Substitutions in a nanobody at the active-site face of glutaredoxin

The active-site cysteine is the landmark of this glutaredoxin surface. It sits in a Cys-Gly-Phe-Ser motif, at the end of a loop that leads into a helix, and the nanobody studied here is modelled against the ground around it. All the structures and all the verdicts on binding below come from computation, and none has been tested at the bench. Numbering runs sequentially along each chain.

Target, glutaredoxin: METIDKIKQQIAENTILLYMKGSPKLPSCGFSSQASQALMACGEKFAYVDILQNPDIRAELPKYAQWPTFPQLWVEGELIGGCDIILEMFQKGELQPLIKEAAARNEGDAE
Starting nanobody: QVQLQESGGGLVQAGGSLKLSCTASGLTVSDNDMGWFRQIARKKREFVASIDGDDGFTNYLDSVKGRFIISRDDAKNTLYLQMNSLKPEDTAVYYCAAEVLYRTRDGYRAAFYWGQGTQVTVSS

Co-folded model of the target and the binder:
Amino acid sequence: METIDKIKQQIAENTILLYMKGSPKLPSCGFSSQASQALMACGEKFAYVDILQNPDIRAELPKYAQWPTFPQLWVEGELIGGCDIILEMFQKGELQPLIKEAAARNEGDAE
Amino acid sequence: QVQLQESGGGLVQAGGSLKLSCTASGLTVSDNDMGWFRQIARKKREFVASIDGDDGFTNYLDSVKGRFIISRDDAKNTLYLQMNSLKPEDTAVYYCAAEVLYRTRDGYRAAFYWGQGTQVTVSS
Repeated sequence: METIDKIKQQIAENTILLYMKGSPKLPSCGFSSQASQALMACGEKFAYVDILQNPDIRAELPKYAQWPTFPQLWVEGELIGGCDIILEMFQKGELQPLIKEAAARNEGDAE
Repeated sequence: QVQLQESGGGLVQAGGSLKLSCTASGLTVSDNDMGWFRQIARKKREFVASIDGDDGFTNYLDSVKGRFIISRDDAKNTLYLQMNSLKPEDTAVYYCAAEVLYRTRDGYRAAFYWGQGTQVTVSS
């Protein structure tokens, strides 16, 4: 499977997906630490990919996304942003509603 | 406080080379994620190359891979883009960028900082 196909599948199969350095439990950089903490505070489950353990994704995702930095938050197949946008939305109280509404749409579709 | 100043652009014939520089103040280039973007007239700014602040991992736009080399010099606090085998489609304004994480009284924030850009024109 080509790396790009793996990325497309991850984004399609996971309503809320964070590409990051490390994991939410053990983030490997300050940017990933702050972004994952903000996302966890939203109270919905999300998937993640540790790009340090997935170097093929680390090399290919910036080209696909047209954005070179990590973390990257993808919601319902769309790139929401990196750390700057995640933290800004969190501080403005905009992140939680976005996350909650996406999670609710996913659950509604299953019913 | 953060300033990024690009230089090294200009007019060059196809097949030629240019080396862009980005001198930084208010941040350390070897400690931050940095990169080069370009804007072709009437198009969105596109990613060209990046270098990771943590471990120096590099990424390149496919159309420049093998022709462009991103690097940095800690002593001069400068980011570089060596552009080889230039093509007319490389004509653009090239921007240096850095992502910085900083603490405020309301918590952590991140921001991207951009230079003013330098014009690269590749003639056929």

The cysteine is Cys29 of the target. Beside it lie Gly30, Phe31 and Gln34 on one helix, a loop of Trp67, Pro68 and Thr69, and a second helix carrying Cys83, Asp84, Glu88 and Gln91. Further out, the target offers positive charge at Lys21, Arg58 and Lys63, with Ala59 and Pro62 between the last two. The surface is thus part greasy, part basic and part acidic.

The starting nanobody meets it with three kinds of chemistry. In CDR2, Asp52, Asp54 and Asp55 form salt bridges with the target's Lys21 and Arg58, while Phe57 and Asn59 lie against the nearby helix. In the framework, Phe37 and Phe47 rest on the Trp67-Pro68 loop, and Asp62 pairs with Lys63. In CDR3, Leu101, Ala110 and Phe112 cover the region around Phe31. Each candidate below is compared with the parent, meaning the best design so far.

The first candidate is p.Phe57Leu, in CDR2. In the parent, the binder's Phe57 lies against the target's Arg58 and Ala59. Scoring p.Phe57Leu suggests much poorer predicted binding to the target, so the parent stays. The model finds no reliable placement for Leu57. Leucine is greasy but lacks the broad aromatic face of phenylalanine, which probably matters beside an arginine and an alanine.

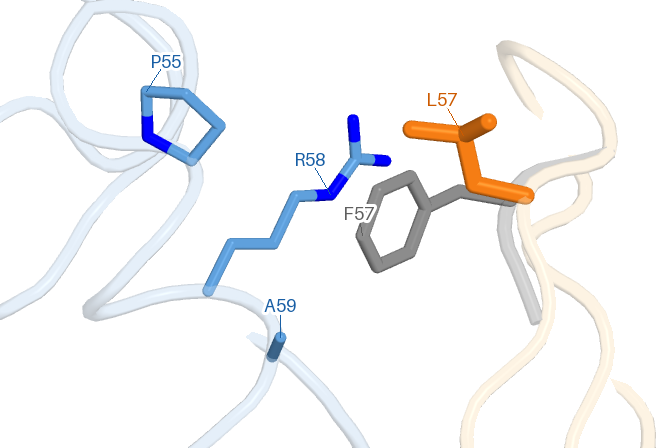
Close-up of p.Phe57Leu laid onto the parent's pose, with the old side chain in gray, the new one in orange and the target's Pro55, Arg58 and Ala59 in blue. The close-ups each come from a single predicted structure, whose polar contacts are dashed; a bond that most other predictions lack is treated as absent in the text.

The next candidate, p.Glu99Ser, changes CDR3. The parent's Glu99 touches the target's Phe31 and hydrogen-bonds to Thr69, but it also sits near Asp84, which carries the same negative charge. The p.Glu99Ser variant is predicted to bind the target about as well as the parent, which is kept. Ser99 makes only slight contact with Phe31 and Thr69, and the binder's Phe112 loses its contact with Thr69. Relief from the like charge may offset what is lost.

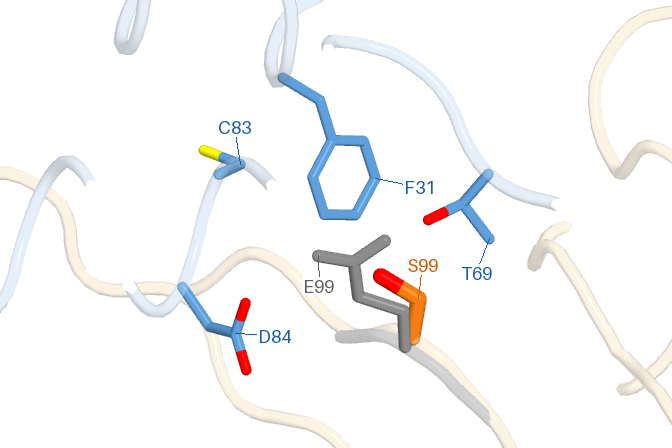
Close-up of p.Glu99Ser with the target's Phe31, Thr69, Cys83 and Asp84.

The p.Ser50Val candidate returns to CDR2, where the parent's Ser50 rests on the target's Pro68. After p.Ser50Val, the binder is expected to hold on to the target more tightly than the parent does, and this variant becomes the new parent. Val50 keeps the contact with Pro68. Elsewhere, the binder's Phe47 gains a contact with Pro62, and Asp33 loses its packing against Thr69. A greasy side chain probably suits a proline better than a small polar one does.

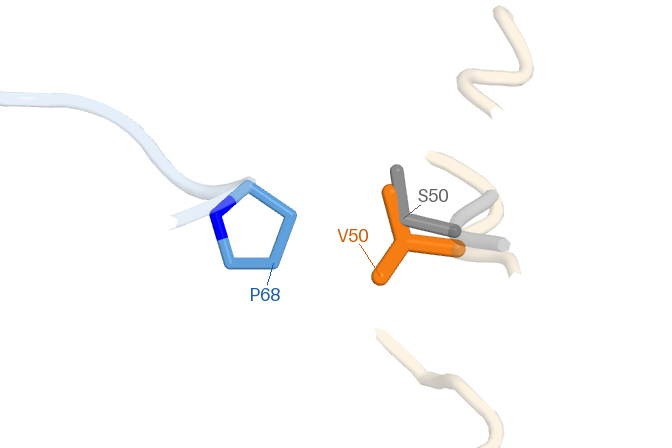
Close-up of p.Ser50Val with the target's Pro68.

In p.Phe112Gln, the substitution falls late in CDR3. The parent's Phe112 packs against the target's Trp67 and Asp84. Scoring p.Phe112Gln suggests far poorer predicted binding to the target, and the parent is retained. Gln112 has no dependable modelled position. The likely loss is the aromatic, greasy surface that faced Trp67, which a polar amide cannot replace.

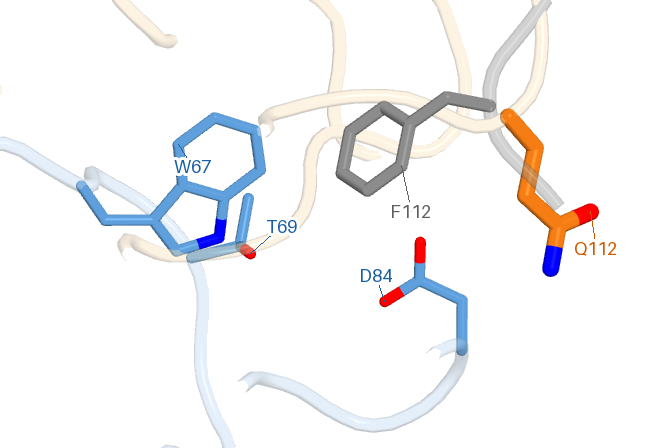
Close-up of p.Phe112Gln laid onto the parent's pose, with the target's Trp67, Thr69 and Asp84.

The p.Phe57Ser candidate changes the CDR2 phenylalanine that covers the target's Arg58 and Ala59. The p.Phe57Ser variant is predicted to bind the target far worse, and the parent is unchanged. As with leucine here, the new side chain cannot be placed with confidence. Serine is small and polar, so it probably leaves most of the surface that Phe57 covered exposed.

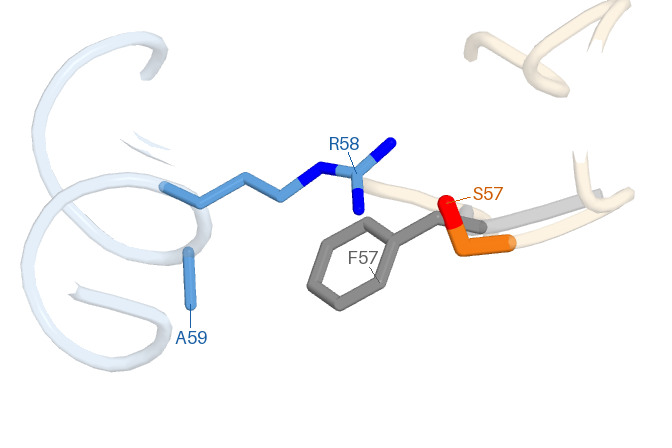
Close-up of p.Phe57Ser laid onto the parent's pose, with the target's Arg58 and Ala59.

The p.Glu99Met candidate is again in CDR3. In the current parent, Glu99 touches the target's Phe31 and still lies near the like-charged Asp84. After p.Glu99Met, the binder is expected to hold on to the target more loosely than the parent does, so the substitution is dropped. Met99 contacts both Phe31 and Asp84. The charge clash is gone, but a greasy side chain against a charged aspartate is probably a poor match.

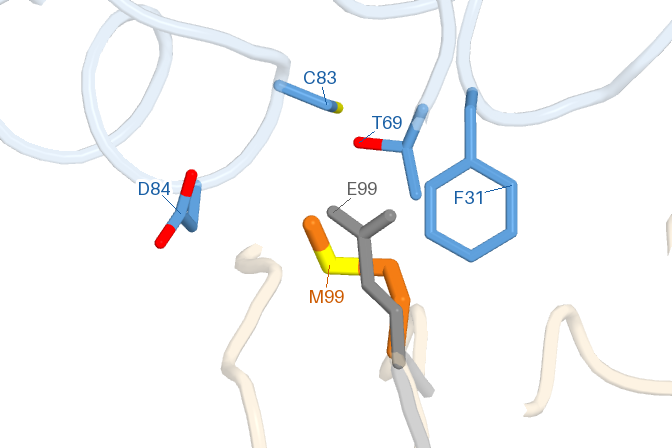
Close-up of p.Glu99Met with the target's Phe31, Thr69, Cys83 and Asp84.

In p.Asn59Phe, the change is at the end of the CDR2 contact region. The parent's Asn59 side chain hydrogen-bonds to the backbone of the target's Arg58 and Ala59, and it also packs against Pro62. Scoring p.Asn59Phe suggests much poorer predicted binding to the target, and the parent stands. Phe59 gets no trustworthy placement. Phenylalanine cannot make the side-chain hydrogen bonds that asparagine made, and its extra bulk may be hard to fit.

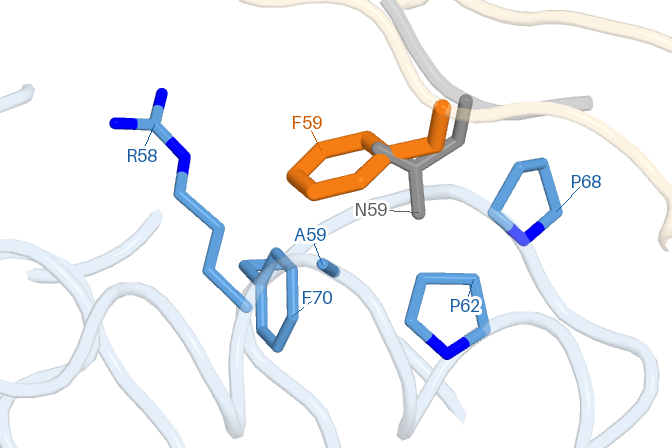
Close-up of p.Asn59Phe with the target's Arg58, Ala59, Pro62, Pro68 and Phe70.

The p.Phe112Tyr candidate adds a hydroxyl group to the CDR3 ring that sits on the target's Trp67 and Asp84. The p.Phe112Tyr variant is predicted to bind the target worse, and the parent is kept. Tyr112 preserves both contacts and even gains a hydrogen bond to Thr69, so the contacts do not explain the result. One possibility is that the added polar group is costly to bury here.

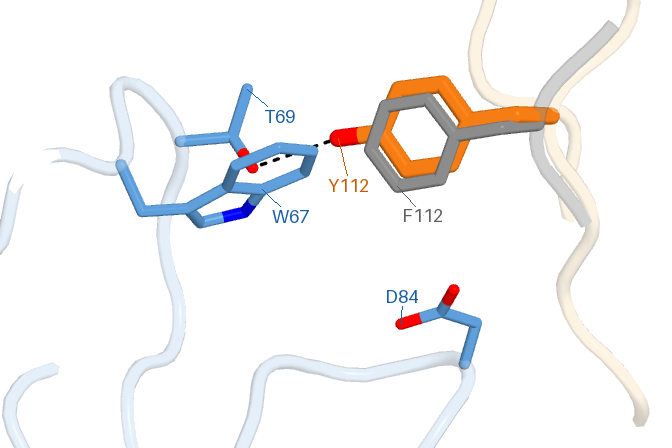
Close-up of p.Phe112Tyr with the target's Trp67, Thr69 and Asp84.

The p.Asp33Phe candidate is in CDR1, where the parent's Asp33 makes only marginal contact with the target's Lys21 and Thr69. After p.Asp33Phe, the binder is expected to hold on to the target more tightly than the parent does, and the variant takes over as parent. Phe33 lies against Pro68 and Thr69, and the binder's Phe47 reaches Lys63. There are losses too: Asn59 gives up its hydrogen bond to the backbone of Arg58 and its contact with Pro62, and Phe112 leaves Asp84. The new greasy contact with Pro68 probably outweighs them.

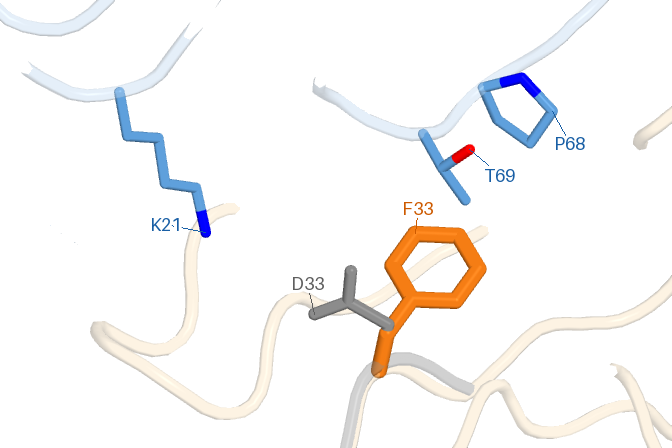
Close-up of p.Asp33Phe with the target's Lys21, Pro68 and Thr69.

The p.Asn59Gly candidate removes a CDR2 side chain. In the new parent, Asn59 hydrogen-bonds to the backbone of the target's Ala59. Scoring p.Asn59Gly suggests far poorer predicted binding to the target, and the parent remains. Gly59 keeps no stable contact with the target. With no side chain, glycine cannot make that hydrogen bond, which is the simplest likely reason.

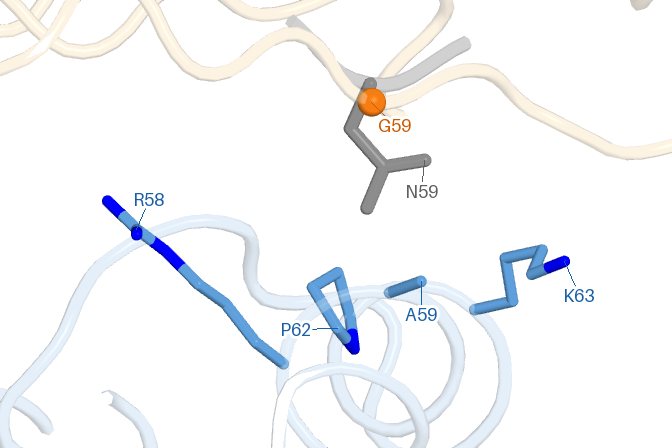
Close-up of p.Asn59Gly with the target's Arg58, Ala59, Pro62 and Lys63.

With p.Phe33Val, the CDR1 position changes from the parent's phenylalanine, which rests on the target's Pro68 and Thr69. The p.Phe33Val variant is predicted to bind the target worse, so Phe33 is kept. Val33 only grazes Thr69, and the binder's Phe47 loses Lys63, although Phe112 regains Asp84. Valine is greasy but short, and probably cannot cover Pro68 as the larger ring does.

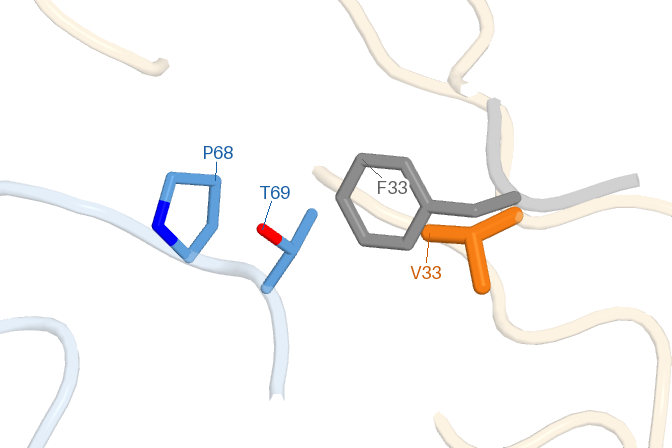
Close-up of p.Phe33Val with the target's Pro68 and Thr69.

The p.Arg109Tyr candidate is in CDR3, at an arginine that lies against the target's Glu88. After p.Arg109Tyr, the binder is expected to hold on to the target more loosely than the parent does, and the substitution is not carried forward. Tyr109 touches Gln91 instead, while the binder's Phe112 gains Asp84. The likely cost is the loss of a positive charge beside an acidic residue.

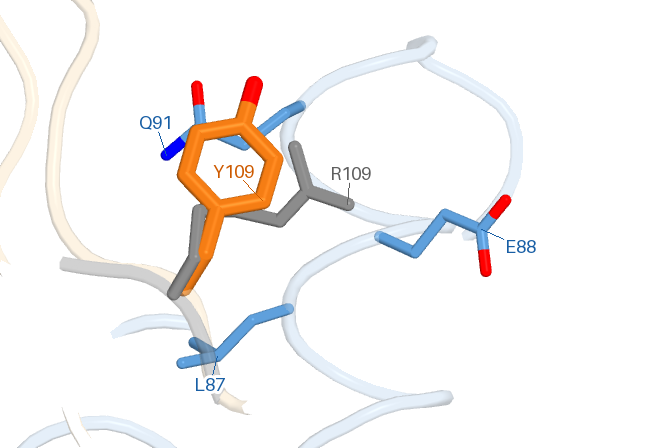
Close-up of p.Arg109Tyr with the target's Leu87, Glu88 and Gln91.

The p.Leu101Ile candidate also lies in CDR3. The parent's Leu101 packs against the target's Gly30, Phe31 and Gln34, next to the active-site cysteine. Scoring p.Leu101Ile suggests much poorer predicted binding to the target, and the parent is retained. Ile101 keeps Phe31 but loses Gly30 and Gln34. The two side chains have the same size and greasiness, so the difference in branching is the probable cause.

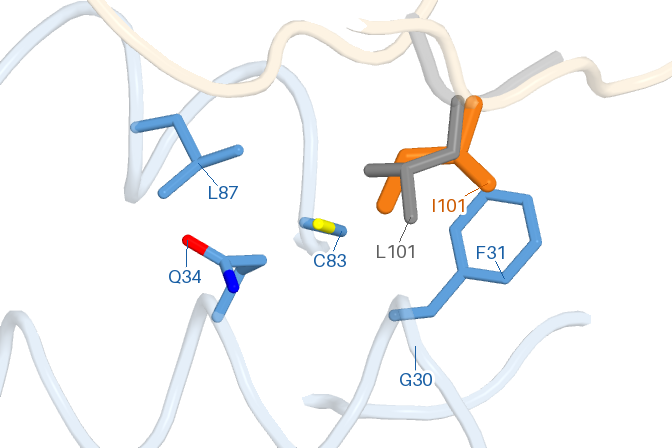
Close-up of p.Leu101Ile with the target's Gly30, Phe31, Gln34, Cys83 and Leu87.

In p.Asp55Gln, a CDR2 acid becomes a neutral amide. The parent's Asp55 forms a salt bridge with the target's Arg58. The p.Asp55Gln variant is predicted to bind the target far worse, and the parent stays. No firm position emerges for Gln55. Glutamine is polar but uncharged, so the salt bridge cannot survive, and that is the likely reason.

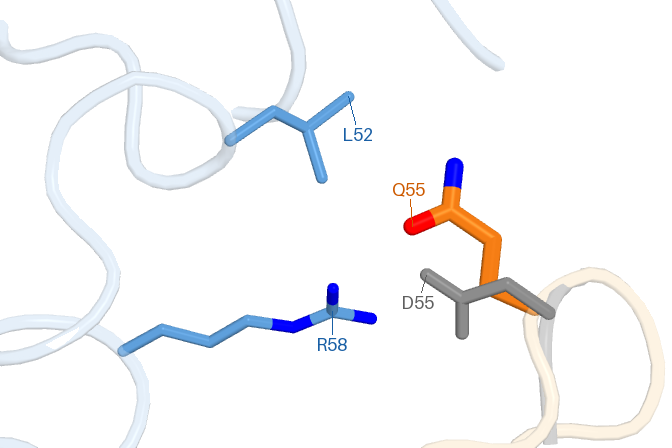
Close-up of p.Asp55Gln laid onto the parent's pose, with the target's Leu52 and Arg58.

The p.Ala110Tyr candidate puts a large ring in CDR3, where the parent's small Ala110 sits against the target's Phe31, Cys83 and Asp84. After p.Ala110Tyr, the binder is expected to hold on to the target far more loosely than the parent does, and alanine is kept. Tyr110 still touches Phe31 and Asp84 but not Cys83. Around it, Glu99 moves onto Thr69 and away from Asp84, Leu101 loses Gln34, and Phe112 loses Thr69. The added bulk has probably pushed its neighbors out of place.

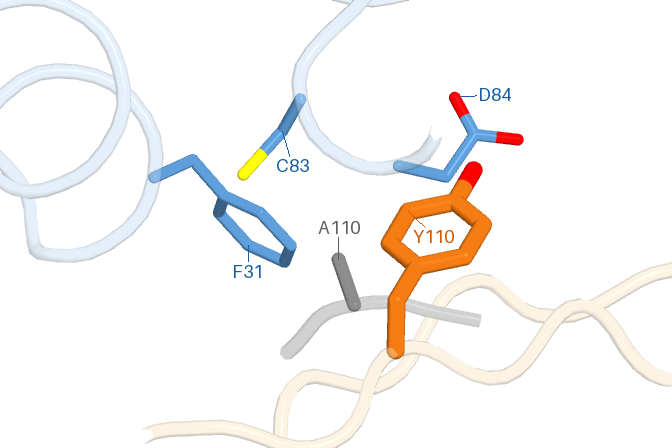
Close-up of p.Ala110Tyr with the target's Phe31, Cys83 and Asp84.

The last candidate is p.Asp52Gly, in CDR2. The parent's Asp52 forms salt bridges with the target's Lys21 and Arg58. Scoring p.Asp52Gly suggests far poorer predicted binding to the target, and the parent stands. Gly52 has no settled modelled position. Glycine carries no charge to offer two basic residues, which probably accounts for the drop.

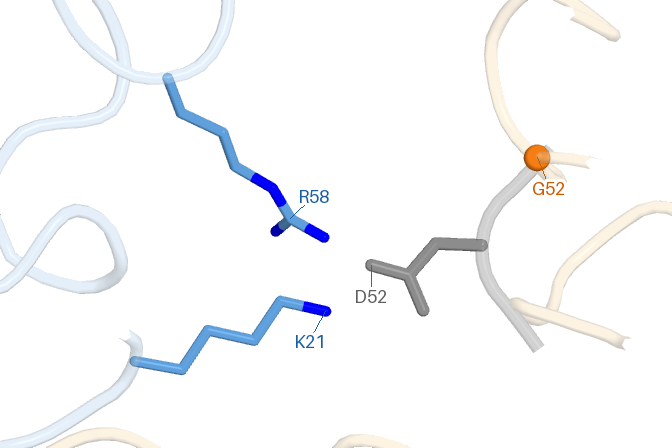
Close-up of p.Asp52Gly with the target's Lys21 and Arg58.

The best design overall is therefore the starting nanobody with p.Ser50Val + p.Asp33Phe, which is predicted to bind far better than the start.
Final nanobody: QVQLQESGGGLVQAGGSLKLSCTASGLTVSDNFMGWFRQIARKKREFVAVIDGDDGFTNYLDSVKGRFIISRDDAKNTLYLQMNSLKPEDTAVYYCAAEVLYRTRDGYRAAFYWGQGTQVTVSS

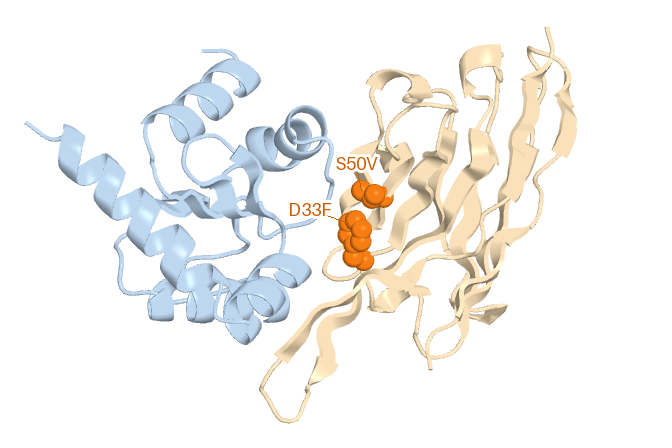
The whole final complex, with the target in pale blue, the binder in pale orange and the side chains that differ from the start as orange spheres.

Taken together, the predictions favor a binder that matches each part of this surface with its own chemistry. Around the target's Pro68, they favor greasy side chains: valine over serine at binder position 50, and phenylalanine over aspartate or valine at position 33. Next to the basic residues Lys21 and Arg58, they favor keeping the acids Asp52 and Asp55, since a neutral replacement at either is predicted to be very costly. Asp54 and Asp62 make similar salt bridges, but no substitution tests them.

On the helix bearing Arg58 and Ala59, position 57 appears to need its phenylalanine, as neither leucine nor serine will do. Position 59 appears to need an asparagine that can hydrogen-bond to the target's backbone, as neither phenylalanine nor glycine can. Greasiness is therefore no general remedy.

Around Phe31 and Trp67 the fit seems tight. Leu101 is preferred to its isomer isoleucine, Ala110 should stay small, and Phe112 should stay an unmodified aromatic ring, though why tyrosine falls short there is uncertain. Arg109 is favored beside the acidic Glu88. Position 99 is the most tolerant of those tried: serine is about equal to glutamate, while methionine is worse. The substitutions to avoid are those that remove an acid facing Lys21 or Arg58, shrink an aromatic contact, or crowd the small space at Ala110.